Target: a bacterial DUF302 domain-containing protein.

Target sequence: MISQEQAIGFSVELDEEFESVKEKVIEALKVEGFGVLTEIDVKATLKKKLDVDFHPYQILGACNPPLAYEALKIAPHVGLLLPCNVIVNQITDDRVNVSFIDPVLMMEVASEPALKGVAEDAKARLLRVMASLEGEVD

Starting nanobody, numbered sequentially along the chain: QVQLQESGGGLVEAGGSLRLSCLGSGLISDLLYIGWFRQAPGKEREFVASILLESDYINYADSVKGRFTISRDNAKNTVYLQMSSLKPEDTAVYYCAGSRSGGGFVWGQGTQVTVSS

A model of the two together, with the target as the first chain:
Amino acid sequence: MISQEQAIGFSVELDEEFESVKEKVIEALKVEGFGVLTEIDVKATLKKKLDVDFHPYQILGACNPPLAYEALKIAPHVGLLLPCNVIVNQITDDRVNVSFIDPVLMMEVASEPALKGVAEDAKARLLRVMASLEGEVD
Amino acid sequence: QVQLQESGGGLVEAGGSLRLSCLGSGLISDLLYIGWFRQAPGKEREFVASILLESDYINYADSVKGRFTISRDNAKNTVYLQMSSLKPEDTAVYYCAGSRSGGGFVWGQGTQVTVSS
Repeated sequence: MISQEQAIGFSVELDEEFESVKEKVIEALKVEGFGVLTEIDVKATLKKKLDVDFHPYQILGACNPPLAYEALKIAPHVGLLLPCNVIVNQITDDRVNVSFIDPVLMMEVASEPALKGVAEDAKARLLRVMASLEGEVD
Repeated sequence: QVQLQESGGGLVEAGGSLRLSCLGSGLISDLLYIGWFRQAPGKEREFVASILLESDYINYADSVKGRFTISRDNAKNTVYLQMSSLKPEDTAVYYCAGSRSGGGFVWGQGTQVTVSS
């Protein structure tokens, strides 16, 4: 039985090296107008703070300034949910998952229906980013 | 699994019209997004048009706005790209692609559109 669990985002898996995928993701985001404003190296942070060995896992805070500006004009407190997070997560030695927050779900959490158009534009752009990461045609 | 199949490509004169179809089969309820992309010889694949399936939010590349229209027929599990006022620079292989909620994209094999003068 395939049942759609409510997901907070959407993702793709790539058979590529982690650092190569991260570089591709950053460049693909740039093409769609997203700059990476923050990066969190979860593996390094957990090693430093807890002495725990974790796999490569990067959180990228991506911001499309025109869309963020429109969102903040509509609902100043939406900043609690910004920027759009993108995750690069090494699943196995040769498989990497790239996950994107769903901006439409962010709008639903904020209970701000006026954000619908901004959220849909952001989502469409992030889905185009994800499409550009696919190097293969099925 | 879900599969996508393009059809409707061909040779058409400049200024003409053509309708491409993207037929989904299998687990199509899993798709979040259907997009049309194209690749001309010697160029990178580029975005053409898309539709978010939950809301029917539609987006077009600037180069095709006003000339191309994306639409869907849920009863037939088909997304259409109506192309009008075709130009030689629209010549390309056209692909439809769908984003799955469980992750990843499924791509069709492509259909050739050739616009001659």

All structures and outcomes here are a model's predictions, not laboratory measurements.

## Trial 1: I34V/L53I/S101L

The binder's I34 (CDR1), L53 (CDR2) and S101 (CDR3) have no stable contact with the target. Judged against the starting design, I34V/L53I/S101L confers improved predicted binding and becomes the incumbent. The new residues make no stable contact either, and binder F105 stops packing against target E134, so the contacts do not explain the gain.

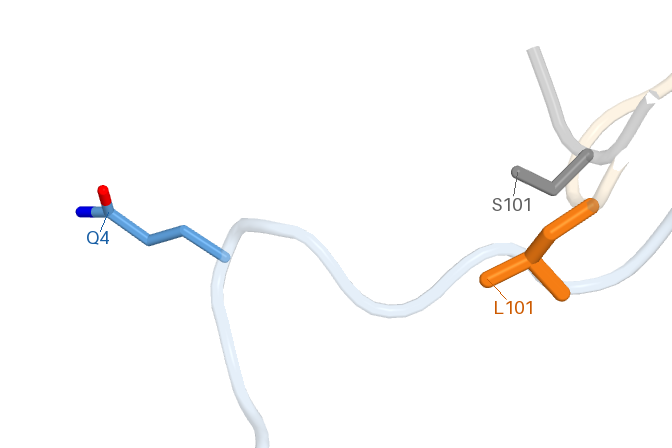
S101L near target Q4, with the old side chain gray, the new one orange and target residues blue. Only one of the repeated predictions is pictured each time, with dashes for its possible hydrogen bonds; the description keeps to bonds found in a majority of the models.

## Trial 2: S99F/G102N/G104V

In CDR3, S99 grazes target L127 and M130, G102 grazes target S11, and G104 forms a backbone-to-backbone hydrogen bond with S11. With S99F/G102N/G104V, predicted binding worsens sharply. The model cannot place this variant reliably. Added bulk and the loss of two flexible glycines may keep the loop from lying against the target's strand.

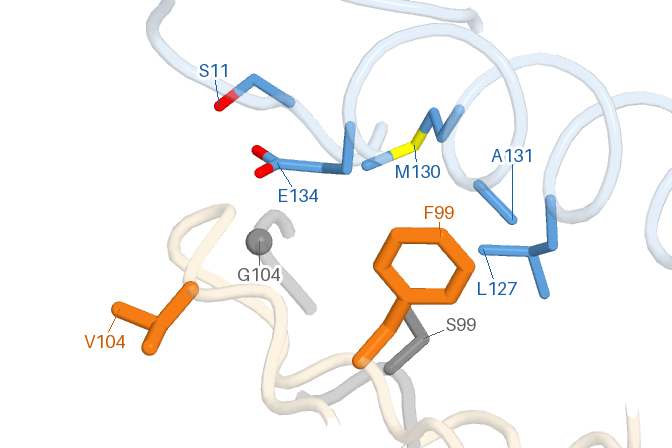
S99F and G104V with target S11, L127, M130, A131 and E134.

## Trial 3: E54K/D56G/S99A

E54 and D56 in CDR2 have no lasting target contact, while S99 lightly touches target L127 and M130. For E54K/D56G/S99A, predicted binding improves greatly, and all three mutations carry forward.

K54 and G56 still make no steady contact, A99 keeps the same light touch, and binder F105 regains its packing on target E134. Removing two acids may ease repulsion near target E120 and D121, and alanine may suit its nonpolar neighbors, but neither effect is isolated.

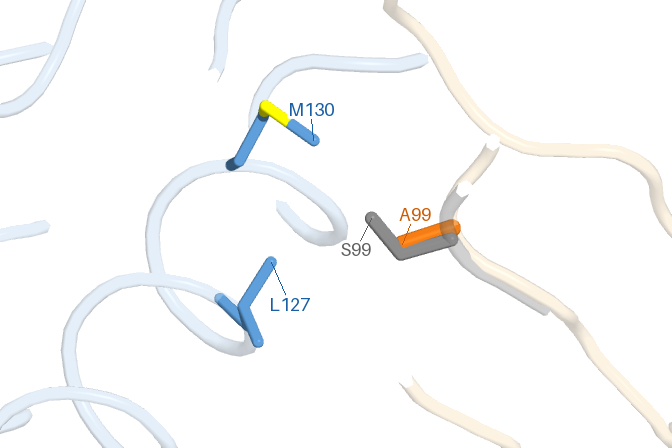
S99A beside target L127 and M130.

## Trial 4: L52A/Y57E/G104L

In CDR2, L52 rests on target E120, K123 and A124, and Y57 on E120 and D121. Binder G104 holds the backbone bond to target S11. L52A/Y57E/G104L is predicted to make the nanobody bind far worse. No dependable pose emerges. Alanine offers less packing surface, glutamate would face two acids, and leucine may crowd the strand.

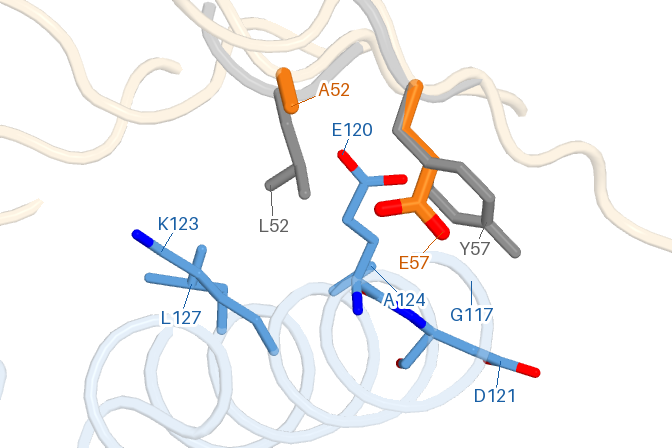
Y57E and L52A, overlaid on the earlier pose, with target G117, E120, D121, K123, A124 and L127.

## Trial 5: L52W/Y57S/F105Y

Binder L52 and Y57 cover the helix around target E120. F105 in CDR3 packs against target M130, A131 and E134, with a backbone hydrogen bond to E134. Against the incumbent, L52W/Y57S/F105Y confers greatly diminished predicted binding. Its placement is uncertain. Tryptophan may be too large, serine too small, or the added hydroxyl at 105 poorly accommodated.

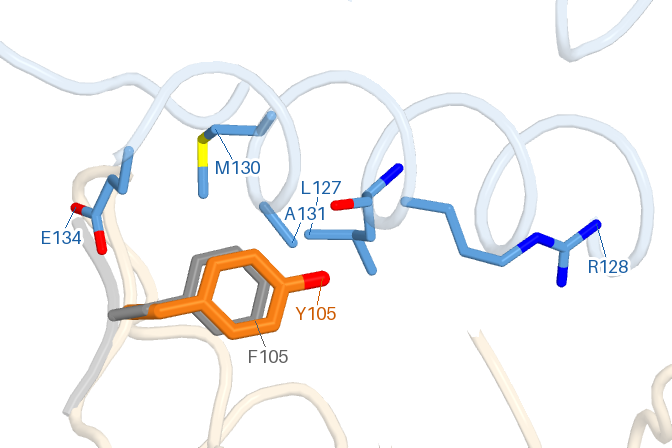
F105Y, overlaid on the earlier pose, with target L127, R128, M130, A131 and E134.

## Trial 6: Y33I/L52F/F105Y

Y33 in CDR1 leans on target L127, between the helix patches held by binder L52 and F105. With Y33I/L52F/F105Y, modelled binding worsens greatly. Again there is no trustworthy pose. Reshaping three packing residues may spoil the fit even though all remain largely hydrophobic.

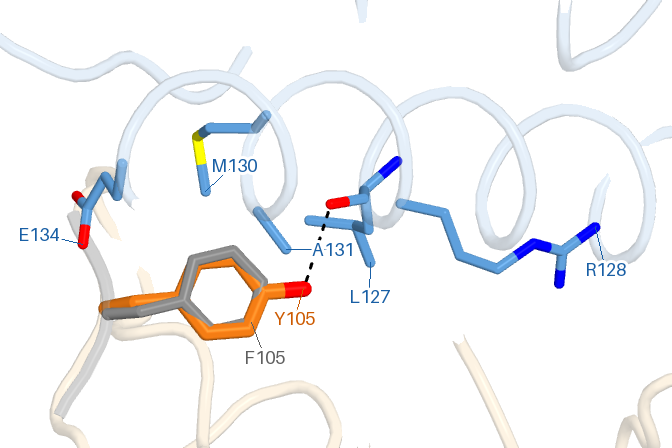
F105Y with target L127, R128, M130, A131 and E134.

## Trial 7: Y33M/L52F/I53L

Binder Y33 packs on target L127 and L52 on E120, K123 and A124, while I53 has no steady contact. For Y33M/L52F/I53L, predicted binding suffers badly.

M33 keeps L127, and F52 retains the leucine's partners while also reaching L127, as do binder A99 and F105. Binder G102 gains a backbone bond to target S11, but binder L32 leaves target F10. The contacts do not readily explain so large a drop, and extra contacts need not mean a better fit.

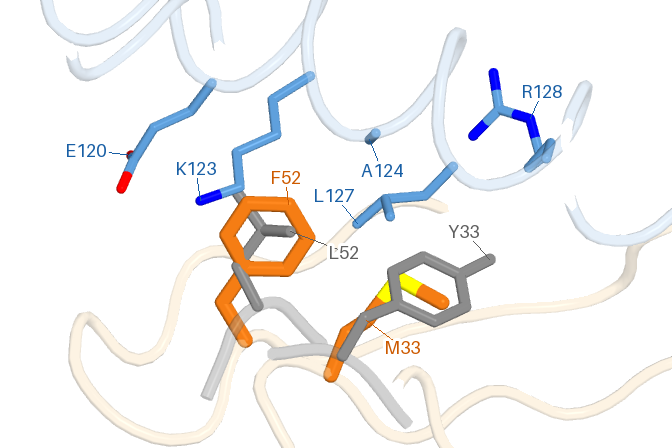
L52F and Y33M with target E120, K123, A124, L127 and R128.

## Trial 8: S50D/L101N/F105L

S50 in CDR2 only brushes target R128, binder L101 has no stable contact, and F105 covers target M130, A131 and E134. S50D/L101N/F105L is predicted to make the nanobody bind better, and it becomes the incumbent.

D50 packs against R128 and forms a salt bridge with it, while N101 grazes target E5. L105 keeps the phenylalanine's packing partners and adds target V12, but lacks the backbone bond to E134. Framework R45 loses its hydrogen bond to target A131, and framework Y95 leaves target V137. The new charge pair and the leucine's reach into a nonpolar patch plausibly outweigh these losses, though their shares are unknown.

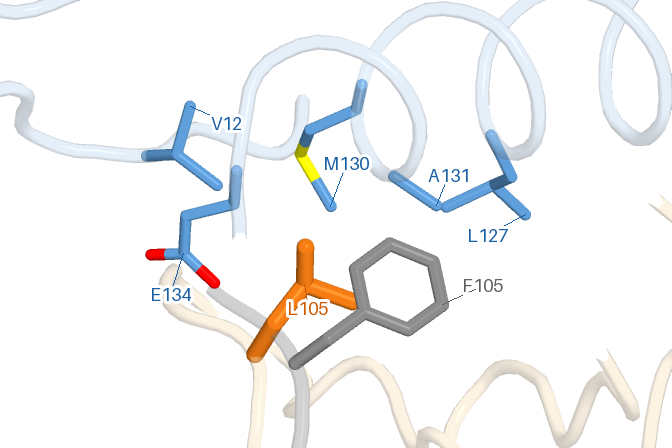
F105L with target V12, L127, M130, A131 and E134.

## Trial 9: Y33F/L52I/Y57P

Binder Y33 sits on target L127, L52 on E120, K123 and A124, and Y57 now on E120, D121 and A124. Judged against the incumbent, Y33F/L52I/Y57P confers much weaker predicted binding. The model settles on no reliable pose. Proline removes a broad ring and constrains the backbone, although the two subtler mutations may also contribute.

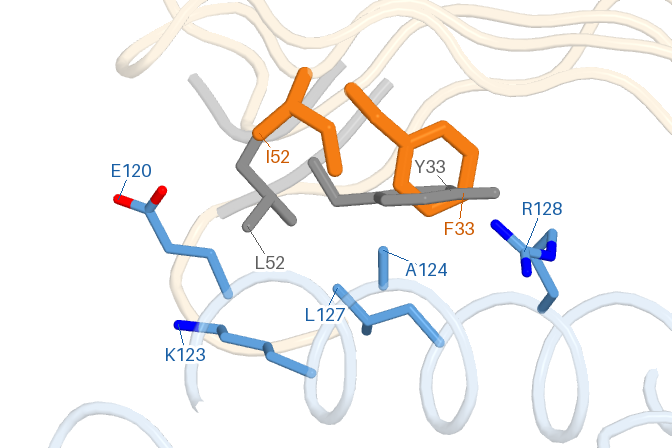
L52I and Y33F with target E120, K123, A124, L127 and R128.

## Trial 10: L52F/N101Y/L105P

Binder L52 lies against target E120, K123 and A124, N101 skims E5, and L105 spans V12, M130, A131 and E134. With L52F/N101Y/L105P, computed binding worsens steeply. The complex is not predicted with confidence. Proline could distort CDR3 beside the strand pairing, and L52F again appears in a poorly faring variant.

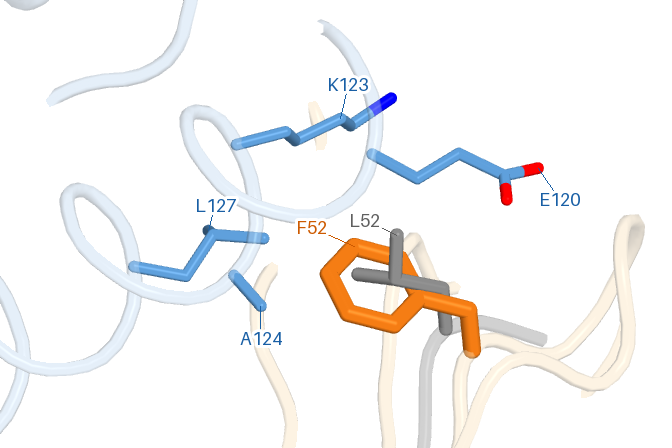
L52F, overlaid on the earlier pose, with target E120, K123, A124 and L127.

## Trial 11: D50G/G103D/G104A

Binder D50 pairs with target R128, while G103 grazes target S11 and G104 bonds to its backbone. For D50G/G103D/G104A, predicted binding suffers heavily. The nanobody adopts a different pose, with G50 making no steady contact and D103 and A104 only brushing target V31. Losing both the salt bridge and the strand pairing probably leaves too little to hold the original orientation.

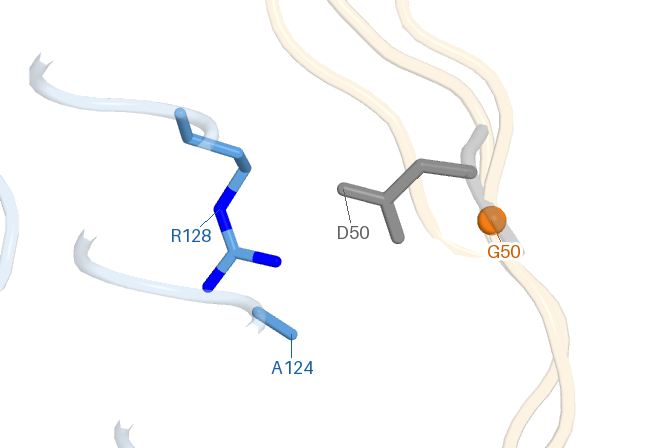
D50G with target A124 and R128.

## Trial 12: L52F/S55Y/Y57H

S55 in CDR2 hydrogen-bonds to target E120, which binder L52 and Y57 also pack against. L52F/S55Y/Y57H is expected to make the nanobody bind far worse.

F52 keeps the leucine's partners. Y55 packs on target K116 and E120 without the hydrogen bond, H57 retains only E120, and binder D50 stops packing on target R128. The lost bond and thinner coverage at 57 are likely costs.

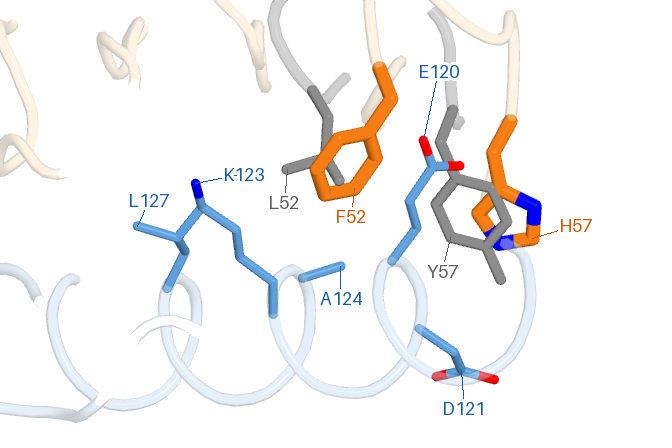
L52F and Y57H with target E120, D121, K123, A124 and L127.

## Trial 13: D50T/Y57K/N101K

Binder D50 bridges to target R128, Y57 covers E120, D121 and A124, and N101 lightly touches E5. Relative to the incumbent, D50T/Y57K/N101K confers greatly diminished predicted binding. No convincing pose results. Lysines near target acids look complementary, but may not make up for the missing salt bridge and aromatic packing.

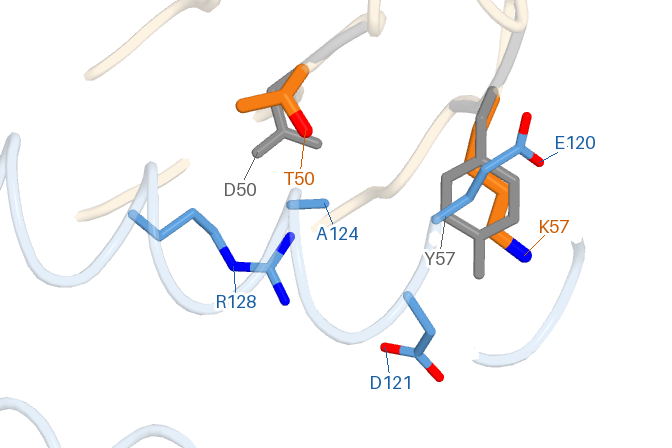
Y57K and D50T, overlaid on the earlier pose, with target E120, D121, A124 and R128.

## Trial 14: S55E/Y57W/N59R

Binder S55 bonds to target E120, Y57 packs alongside, and N59 in CDR2 grazes target A124 and R128. With S55E/Y57W/N59R, predicted binding worsens.

E55 trades the hydrogen bond for packing on target V104 and E120 and a salt bridge to K123. W57 keeps E120 and D121 but not A124, and binder Y33 gains target R128. R59 sits close to target R125 and R128, where repulsion may outweigh the gains.

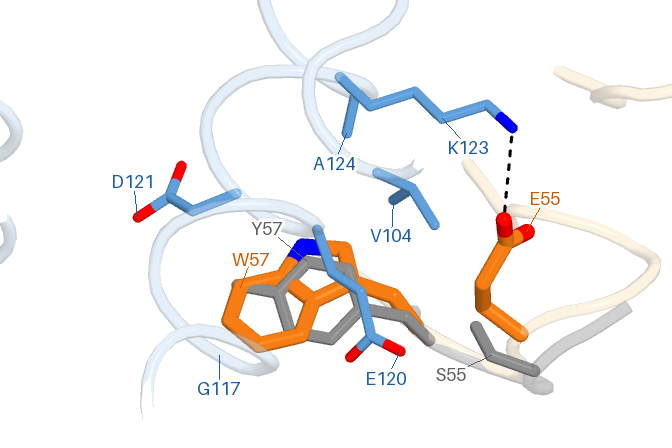
Y57W and S55E with target V104, G117, E120, D121, K123 and A124.

## Trial 15: S55T/Y57R/L105F

Binder S55 and Y57 engage the patch around target E120, and L105 spans target V12, M130, A131 and E134. For S55T/Y57R/L105F, predicted binding is about unchanged, so the incumbent stays.

T55 preserves the E120 hydrogen bond and adds packing. R57 packs on E120 and D121, salt-bridges to D121 and bonds to the backbone of target G117. F105 gives up V12 but restores the backbone bond to E134. Binder R45 regains target A131, and binder Y95 and W107 pack on target V137, while D50 loses its packing on target R128. Gains and losses appear to balance.

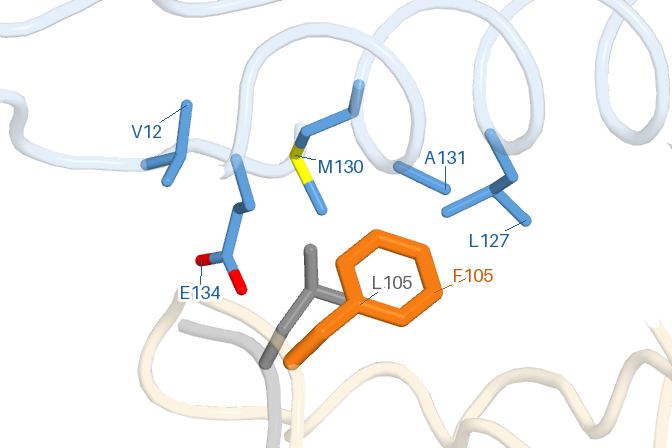
L105F with target V12, L127, M130, A131 and E134.

## Trial 16: Y57H/G104P/L105I

Binder Y57 covers target E120, D121 and A124, G104 pairs with S11, and L105 reaches V12 as well as the helix. Y57H/G104P/L105I is predicted to make the nanobody bind much worse.

H57 packs on and bonds to E120 alone, I105 misses V12, and binder Y33 picks up target R128. P104, which has no backbone NH to donate, loses S11. Detachment from the target's strand is a likely contributor.

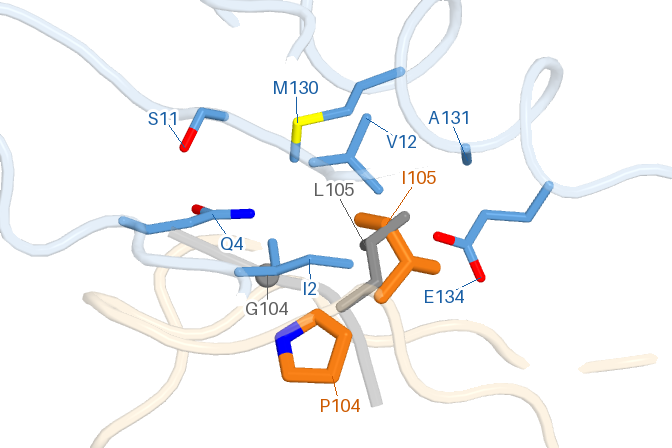
L105I and G104P with target I2, Q4, S11, V12, M130, A131 and E134.

## Trial 17: Y33F/L52R/N59D

Binder Y33 rests on target L127, L52 on E120, K123 and A124, and N59 brushes A124 and R128. Judged against the incumbent, Y33F/L52R/N59D confers far weaker predicted binding.

The pose shifts. F33 spreads over target A124, L127 and R128, D59 salt-bridges to R128, and binder L32 gains target K123. R52 touches A124 and pairs with D121, but lies near the like charges of R125 and R128. Binder S55 and Y57 lose their hold on target E120 and D121, a cost the new salt bridges apparently cannot repay.

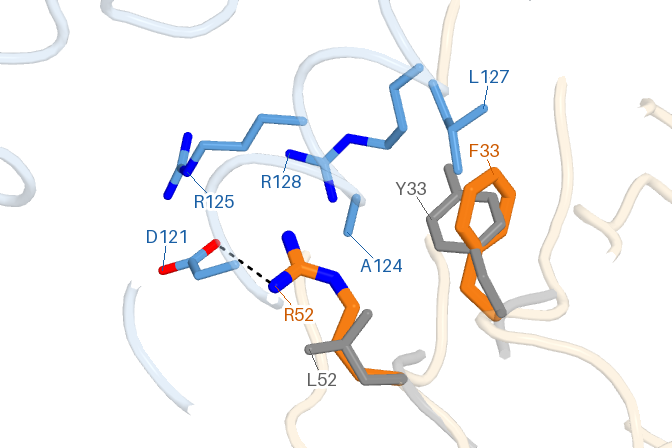
L52R and Y33F, with the old binder overlaid on the new pose, beside target D121, A124, R125, L127 and R128.

## The final design

The best design comes from trial 8 and carries I34V/S50D/L53I/E54K/D56G/S99A/S101N/F105L. It is predicted to bind far better than the start, with a confidently modelled interface.

Final sequence: QVQLQESGGGLVEAGGSLRLSCLGSGLISDLLYVGWFRQAPGKEREFVADILIKSGYINYADSVKGRFTISRDNAKNTVYLQMSSLKPEDTAVYYCAGARNGGGLVWGQGTQVTVSS

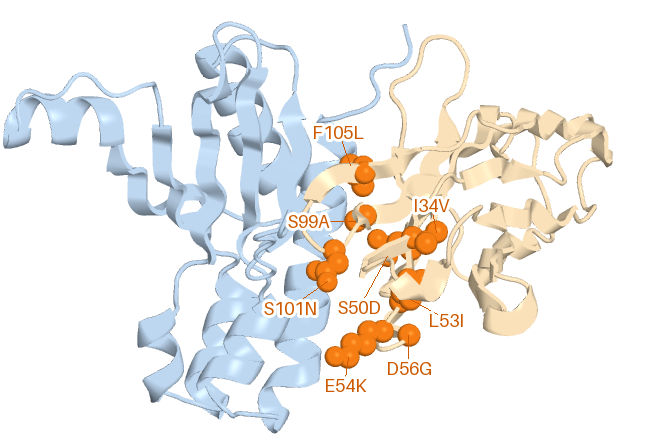
The final complex, with the target pale blue, the binder pale orange and side chains that differ from the start as orange spheres.

## What this target wants

The predictions favor a binder that covers the target helix from E120 to A131 and pairs with the strand at S11. Mutations always come in groups, so single-position preferences are inferences.

Along the helix, they favor binder aspartate at 50 opposite target R128, leucine at 52 over A124, and a small hydroxyl residue at 55 for E120. Position 57 suits tyrosine, or arginine in the company of T55 and F105. Binder Y33 covers target L127, though it is never varied without L52. Framework F37, F47 and W107 add packing on target A131 and R128.

In CDR3, they favor a small residue at 99, glycine at 104 for the backbone pairing, and leucine or phenylalanine at 105 against target M130 and A131.

They disfavor replacing L52, G104 or D50, since every variant that does so fares far worse. Proline at contact positions and positive charge near target R125 and R128 also look best avoided.